# Mutating a nanobody against a BrnT family toxin

The starting design is a 113-residue nanobody (VHH) modelled against one face of a bacterial BrnT family toxin.

Nanobody sequence: EVQLVESGGGVVQPGGSLRLSCVASRITELSIAMAWYRQTPGNQRDWLATILSSGSASYADSVKGRFTVSRDNAKNTVYLQMNSLRPEDTALYYCRDKILNYWGQGTLVTVSS

Target sequence: MISWSRPCTFAAVHITGFHWDEGNINKSPEKHNVENWECEQIFFNEPLIILDDPKHSLTEKRWAVFGKTEAYRLIIVIFTKRGKLLRVISAIDMNQKERQFYEKNG

Backbone model:
């Protein structure tokens, strides 16, 4: 279960690109059937809701983003920053509670 | 302010090919996320493809394998190579800057025998 503290504005996360390597490039597609391009796509579609992820931020700051793809798939992407790049850690479909949150607050 | 101009549209027979261009002006570099859409009369604009500054590309199922998006950052230009065209590809094609949320005026593609 993901623990959230509060929303961040999108302006606090500057996207210049994405960091993909052998450690993350197959993770979300294989575990959750979310393609890497779907993860990237939601950062450029409104609305976005970005929250701190304090449960998983013990050694490296992490965030969760709620968003949608161009095909209207609702997903959550967990990410961290590597300089000016975003590194996707994992991505999953929203469950019912998460979709209700996104639709009410988006 | 960014100005996007699409070109390369025209009339082509089924099975034919066209290459669309989208030139961005009044900007020092293309935005990280650029995309192509198309629209038929009375319908919403349909997403076709997105190209990131890294070269990462994604496509709608209806065009995957037939259309290829690319970008030339030195020329501030995005391309859409359209192969194996079908009559249902007839539409007005738009380029979009996904960061600035700016659209071009469109270029018309007609596929008919």
């Amino acid at each position: 279960m993901i623990s959230w503290s509060r929303p961040c504005t999108f302006a606090a996360v500057h996207i210049t690109g994405f960091h993909w390597d052998e450690g993350n490039i197959n993770k979300s597609p294989e575990k959750h059937n979310v393609e890497n391009w779907e993860c990237e796509q939601i950062f450029f579609n409104e609305p976005l809701i970005i929250l701190d992820d304090p449960k998983h931020s013990l050694t490296e700051k992490r965030w969760a983003v709620f968003g949608k793809t161009e095909a209207y798939r609702l997903i959550i992407v967990i990410f961290t920053k590597r300089g000016k790049l975003l590194r996707v850690i994992s991505a999953i479909d929203m469950n019912q509670k998460e979709r209700q949150f996104y639709e009410k607050n988006g | 302010e960014v100005q996007l101009v699409e070109s390369g549209g025209g009339v082509v027979q089924p099975g034919g090919s066209l290459r669309l261009s989208c030139v961005a002006s009044r900007i020092t570099e293309l935005s990280i996320a650029m995309a192509w859409y198309r629209q038929t009369p009375g319908n919403q604009r349909d997403w076709l493809a997105t190209i990131l500054s890294s070269g990462s590309a994604s496509y709608a199922d209806s065009v995957k394998g037939r259309f290829t998006v690319s970008r030339d950052n030195a020329k501030n230009t995005v391309y859409l190579q359209m192969n194996s065209l079908r009559p249902e590809d007839t539409a007005l094609y738009y380029c979009r800057d996904k960061i600035l949320n700016y659209w071009g005026q469109g270029t018309l593609v007609t596929v008919s025998s």

Numbering runs sequentially along each chain rather than following an antibody scheme. All structures and binding effects described here come from prediction, not from laboratory tests.

The nanobody's I32 and A33 (CDR1), L52 (CDR2), and K98 and I99 (CDR3) gather around F44, on a target helix. In CDR2, S56 hydrogen-bonds to target E40 and S58 rests against target W37. The target's E70, in a loop, meets K98 and the framework residues Y37 and W47. This design is the first lead.

## 1. L30I+I32P+I99F+L100K

This mutant is predicted to bind worse than the current lead. In the lead, I32 lies against target I15, T16 and F44, and I99 against F44, while L30 and L100 make no lasting contact. The mutant cannot be placed reliably. Proline may distort CDR1, or phenylalanine may crowd F44, but the mutations cannot be judged separately.

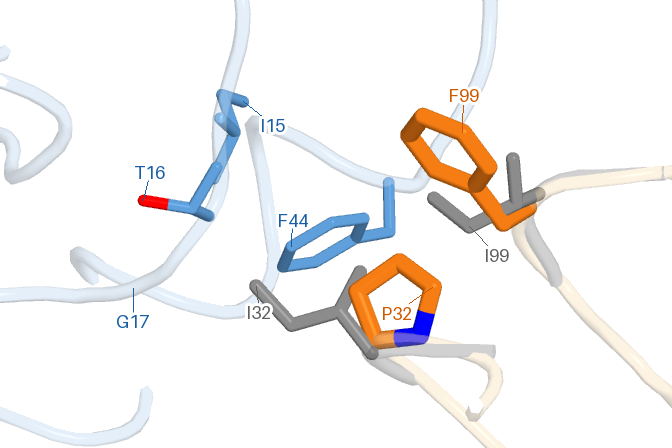
I99F and I32P are overlaid on the earlier pose near target I15, T16, G17 and F44, with old side chains gray, new ones orange and target residues blue. Throughout, dashed lines are the polar contacts of just the one model drawn; the description keeps to bonds found in a majority of the models.

## 2. L52I+S58D+K98R+I99L

These mutations are expected to reduce affinity relative to the current lead. They disturb both CDR2, where L52 touches target F18, E40 and F44, and CDR3, where K98 lies against F44, hydrogen-bonds to N45 and forms a salt bridge with E70. No dependable pose emerges. One possible cost is the aspartate, which brings negative charge toward an already acidic surface.

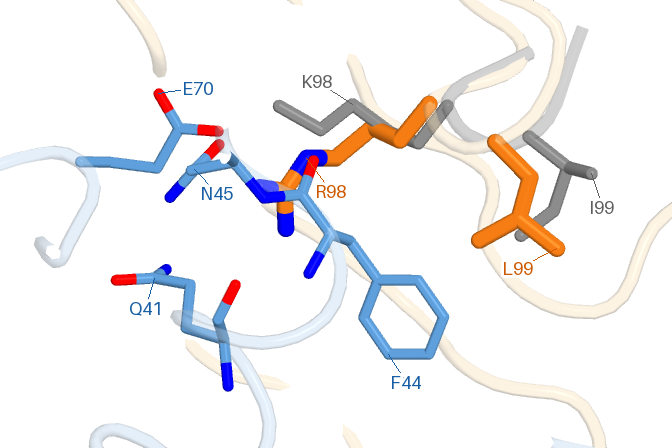
K98R and I99L are overlaid on the earlier pose beside target Q41, F44, N45 and E70.

## 3. A33V

For A33V, the modelled result is a loss of binding. The lead's A33 sits against target F44, whereas the mutant's placement is uncertain. Valine branches right beside the backbone, and that shape may fit poorly here despite being more hydrophobic.

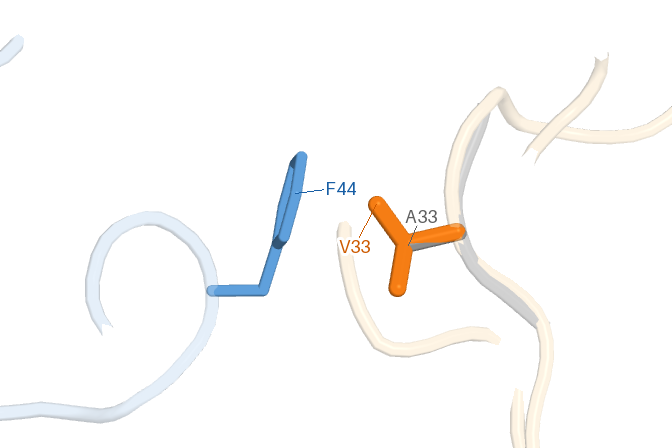
A33V is shown beside target F44.

## 4. I32V+A33N+S56G+I99D

This mutant binds less well than the current lead in the prediction, and its position is unresolved. Glycine removes the hydroxyl that S56 offers target E40, and the other mutations all alter side chains touching F44. Aspartate would be costly to bury against that ring, though no individual mutation can be blamed.

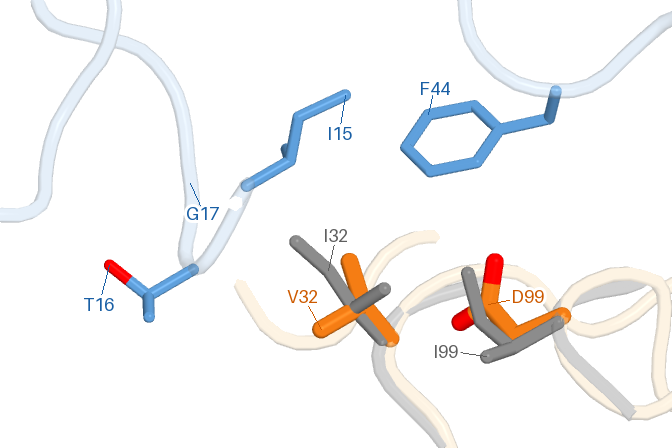
I32V and I99D are overlaid on the earlier pose near target I15, T16, G17 and F44.

## 5. L52T

L52T is predicted to lower affinity. Leucine spans target F18, E40 and F44, while the threonine mutant finds no clear seat. A shorter, more polar side chain may be unable to cover that patch in this pose.

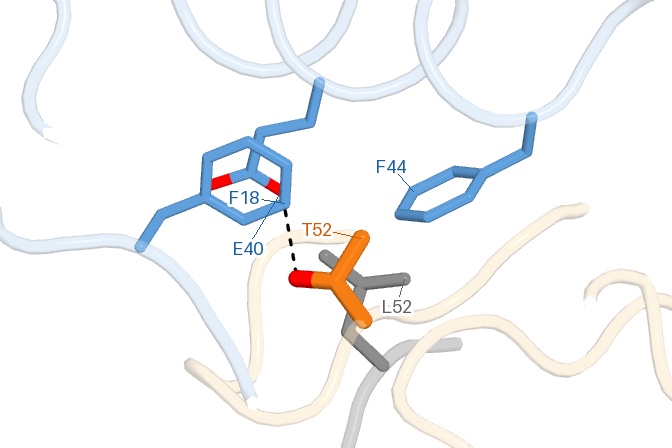
L52T is shown with target F18, E40 and F44.

## 6. A33N

The computed result for A33N is a gain in binding, and it becomes the current lead. Like alanine, asparagine rests against target F44, so this contact alone does not explain the gain. Nearby, L52 now packs only against E40, and S58 hydrogen-bonds to Q41. A33N was also part of mutant 4, which shows how a group can hide a useful mutation.

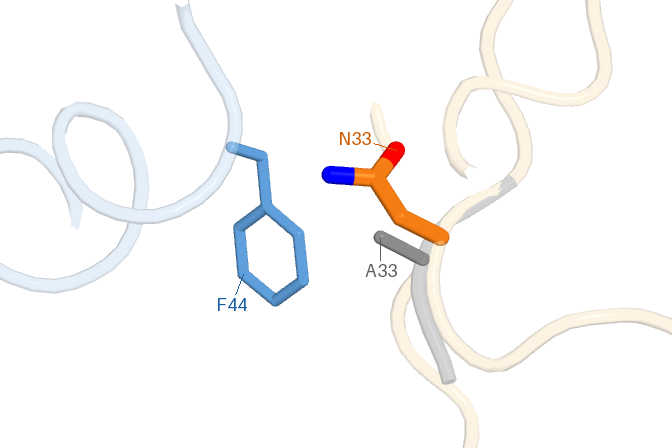
A33N is shown beside target F44.

## 7. L52I

The L52I mutant is predicted to bind much worse than the current lead, which carries N33. Leucine lies along target E40, but with isoleucine the complex is poorly defined. The two are isomers, so branching position probably matters among these neighbors.

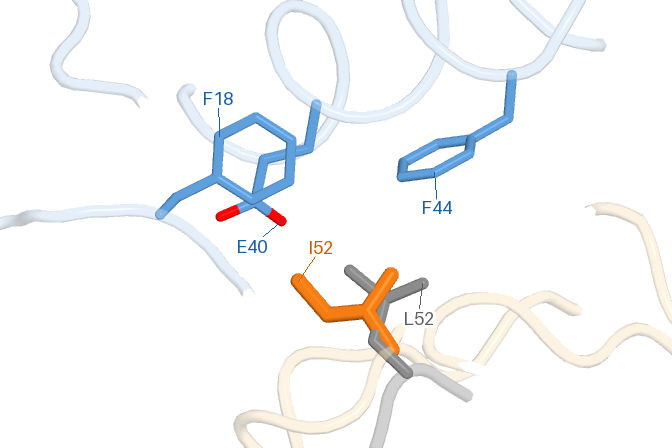
L52I is shown with target F18, E40 and F44.

## 8. E29F+I32L+N33A+K98R

This combination is expected to cut affinity sharply. E29 has no persistent target contact, but I32, N33 and K98 all touch target F44 in the lead. The mutant has no trustworthy pose. It undoes the favorable A33N, although the other mutations may also contribute.

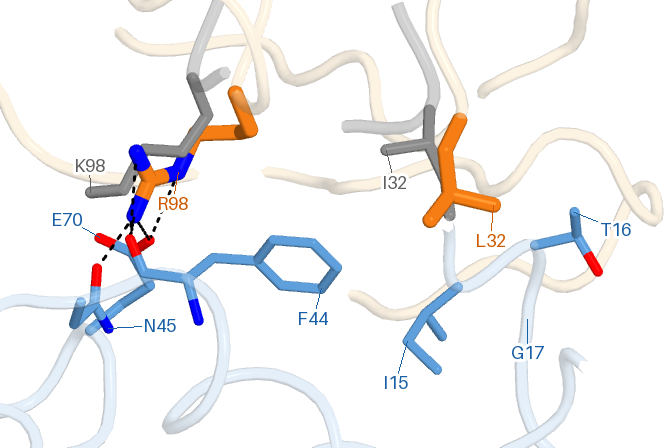
I32L and K98R are shown near target I15, T16, G17, F44, N45 and E70.

## 9. S58G

For S58G, the prediction is a large loss of binding. In CDR2 of the lead, serine leans on target W37 and hydrogen-bonds to Q41. Glycine has no side chain for either task, which may be why this mutant fails to settle.

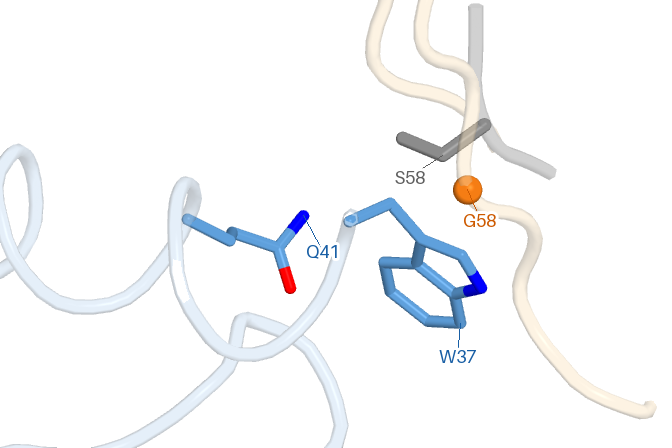
S58G is shown with target W37 and Q41.

## 10. L52E

The L52E mutant binds far more weakly in the model, with no reliable placement. The leucine it replaces packs against target E40, so repulsion between neighboring carboxylates is a plausible cause.

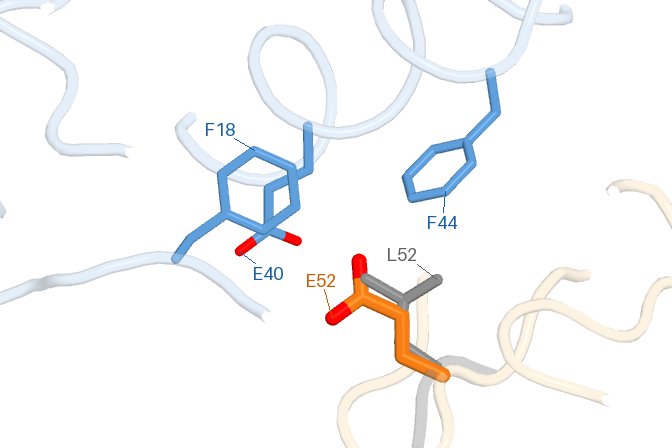
L52E is overlaid on the earlier pose beside target F18, E40 and F44.

## 11. L52K

L52K is predicted to reduce affinity greatly. Lysine could in principle pair with target E40, yet no convincing complex forms. Since both charges fare badly, position 52 seems to need nonpolar packing against the glutamate's carbon chain more than a charge partner.

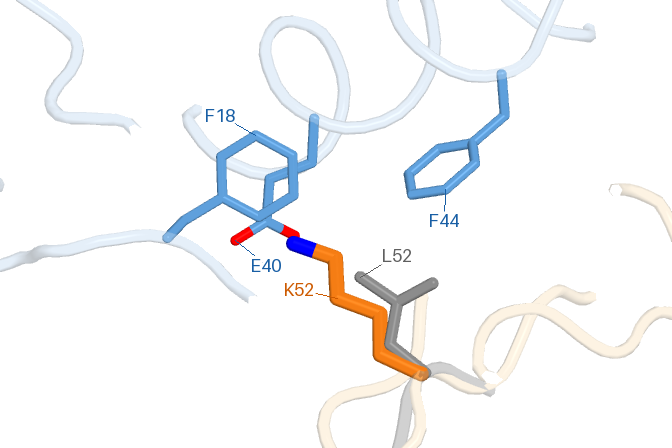
L52K is overlaid on the earlier pose beside target F18, E40 and F44.

## 12. I32W+N33L+S56D+Y59I

The computed outcome is a steep loss of binding, and the pose is indeterminate. Tryptophan and leucine add bulk where the lead meets target F44, and aspartate replaces a hydrogen-bond donor to E40 with a like charge. Y59 only grazes target W37. Crowding and repulsion are both possible.

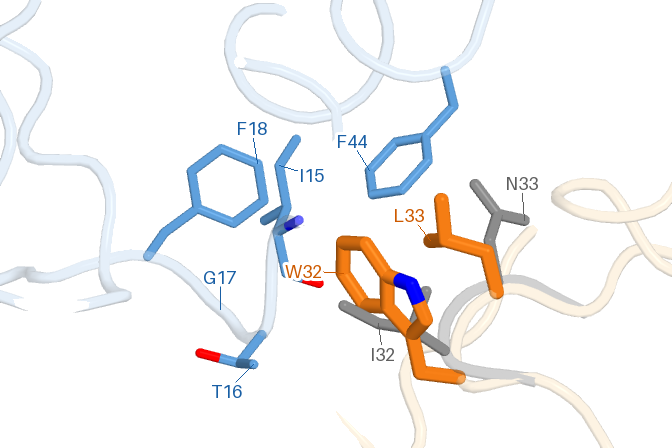
I32W and N33L are overlaid on the earlier pose near target I15, T16, G17, F18 and F44.

## 13. S56T

The S56T mutant is expected to bind much worse than the current lead. Threonine keeps the hydroxyl that serine uses to bond with target E40, yet the mutant cannot be positioned with confidence. Its extra methyl group may disturb the geometry of CDR2.

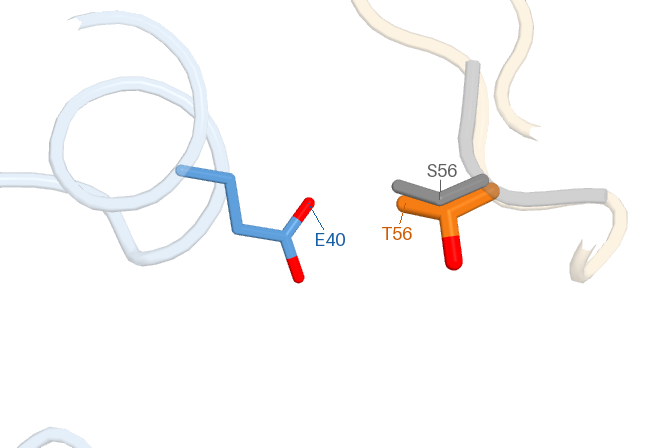
S56T is shown beside target E40.

## 14. S58Y

S58Y is predicted to weaken affinity markedly, and it yields no well-defined complex. Tyrosine is probably too large for serine's place beside target W37, and its distant hydroxyl is unlikely to reproduce the bond to Q41.

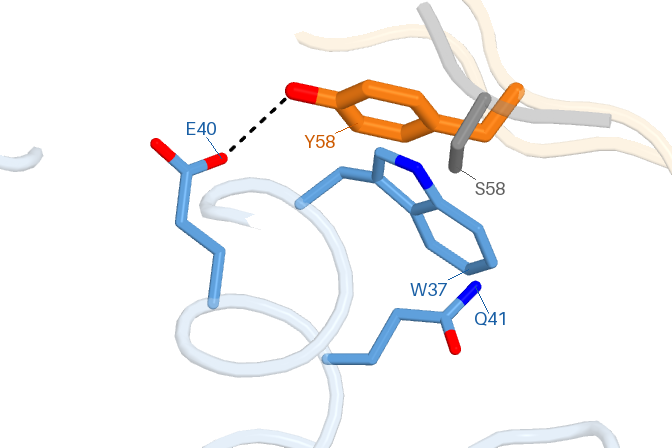
S58Y is shown with target W37, E40 and Q41.

## 15. S53Y

For S53Y, the modelled result is a large drop in binding. S53, in CDR2, only brushes target T16, so lost contact explains little of the mutant's uncertain placement. The ring may lack room at this edge of the interface.

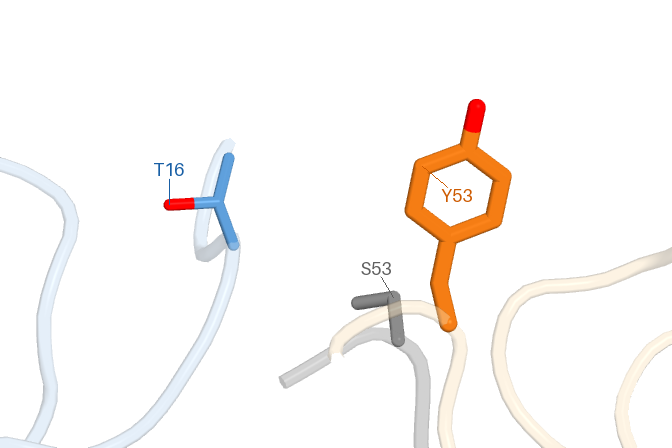
S53Y is shown beside target T16.

## 16. K98R

The K98R mutant is predicted to bind far worse, and its pose is unreliable. Lysine lays its carbon chain against target F44 while its amino group reaches N45 and E70. Arginine keeps the charge, but its broad, flat tip may not suit that arrangement.

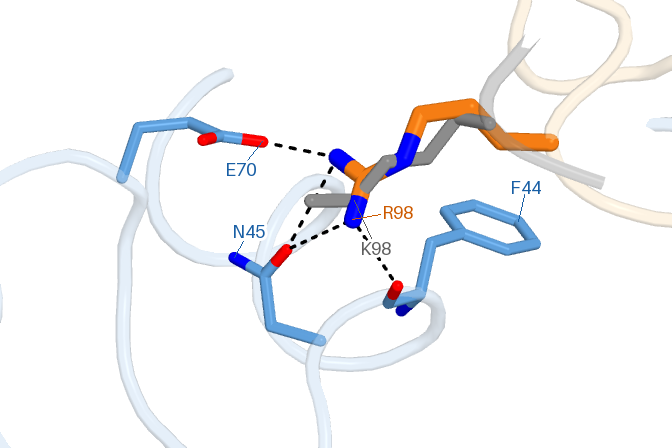
K98R is shown with target F44, N45 and E70.

## 17. I99V

I99V is expected to enhance affinity, and it becomes the current lead, with N33 retained. The shorter CDR3 side chain still meets target F44 and now also touches V13, while framework W47 loses its contact with Q41. Trimming one carbon may let the loop sit more comfortably.

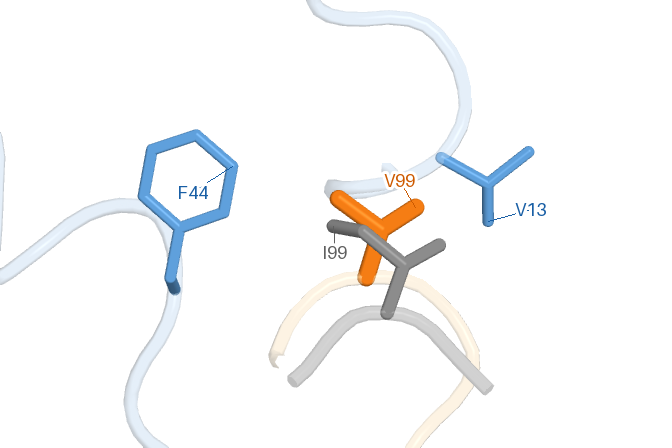
I99V is shown with target V13 and F44.

## 18. I32T+L52I+S58G+V99I

The predicted result is a gain in binding, making this mutant the current lead. The nanobody shifts on the target. T32 gives up isoleucine's packing on target T16 and F44 and only skims G17 and E40, while the restored I99 covers T16 and F44. I52 extends across target N36, W37 and E40, and G58 just grazes W37, losing the bond to Q41.

Unmutated residues change roles too. N33 leaves target F44 and hydrogen-bonds to E40, as S56 stops doing so. Y37 packs against E70, W47 gains contact with target W37, and K98 loses its bond to N45.

L52I and S58G were each strongly unfavorable alone in an earlier lead, so their value appears to depend on their neighbors and on the pose. No single mutation can be credited.

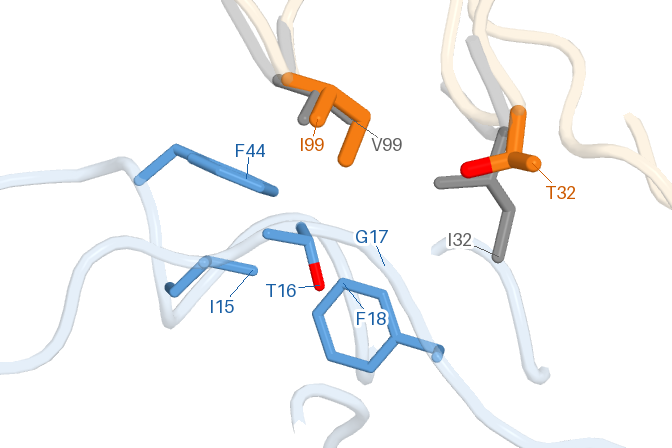
V99I and I32T are shown near target I15, T16, G17, F18 and F44, with the old binder overlaid on the new pose.

## The resulting design

Mutant 18 is the best design overall. It differs from the start by I32T+A33N+L52I+S58G and is predicted to bind far better, with a confidently modelled interface.

Final sequence: EVQLVESGGGVVQPGGSLRLSCVASRITELSTNMAWYRQTPGNQRDWLATIISSGSAGYADSVKGRFTVSRDNAKNTVYLQMNSLRPEDTALYYCRDKILNYWGQGTLVTVSS

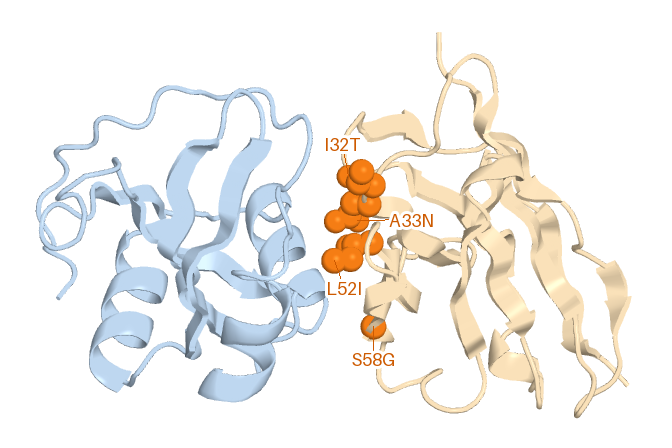
The final complex is shown with the target pale blue, the binder pale orange and the side chains that differ from the start as orange spheres.

## What this target wants from a binder

The predictions favor a binder that covers the helical face formed by target W37, E40, Q41 and F44 and reaches E70 in its loop. F44 is best met by a compact aliphatic side chain at nanobody position 99 (isoleucine or valine, depending on the pose) and by lysine at 98, which also pairs with E70. Framework Y37 hydrogen-bonds to E70, and W47 packs against both E70 and target W37.

Along the helix, the final model favors neutral hydrogen-bonding partners: nanobody N33 for target E40, T50 for Q41, and the A57 backbone for W37. Position 52 suits a branched hydrocarbon, leucine in the earlier pose and isoleucine in the shifted one, where it accompanies threonine at 32 and glycine at 58.

The predictions disfavor either charge at 52, tyrosine at 53 or 58, valine at 33, threonine at 56 and arginine at 98. These preferences come from the earlier pose, and a mutation that fares poorly alone may still fit when its neighbors change with it.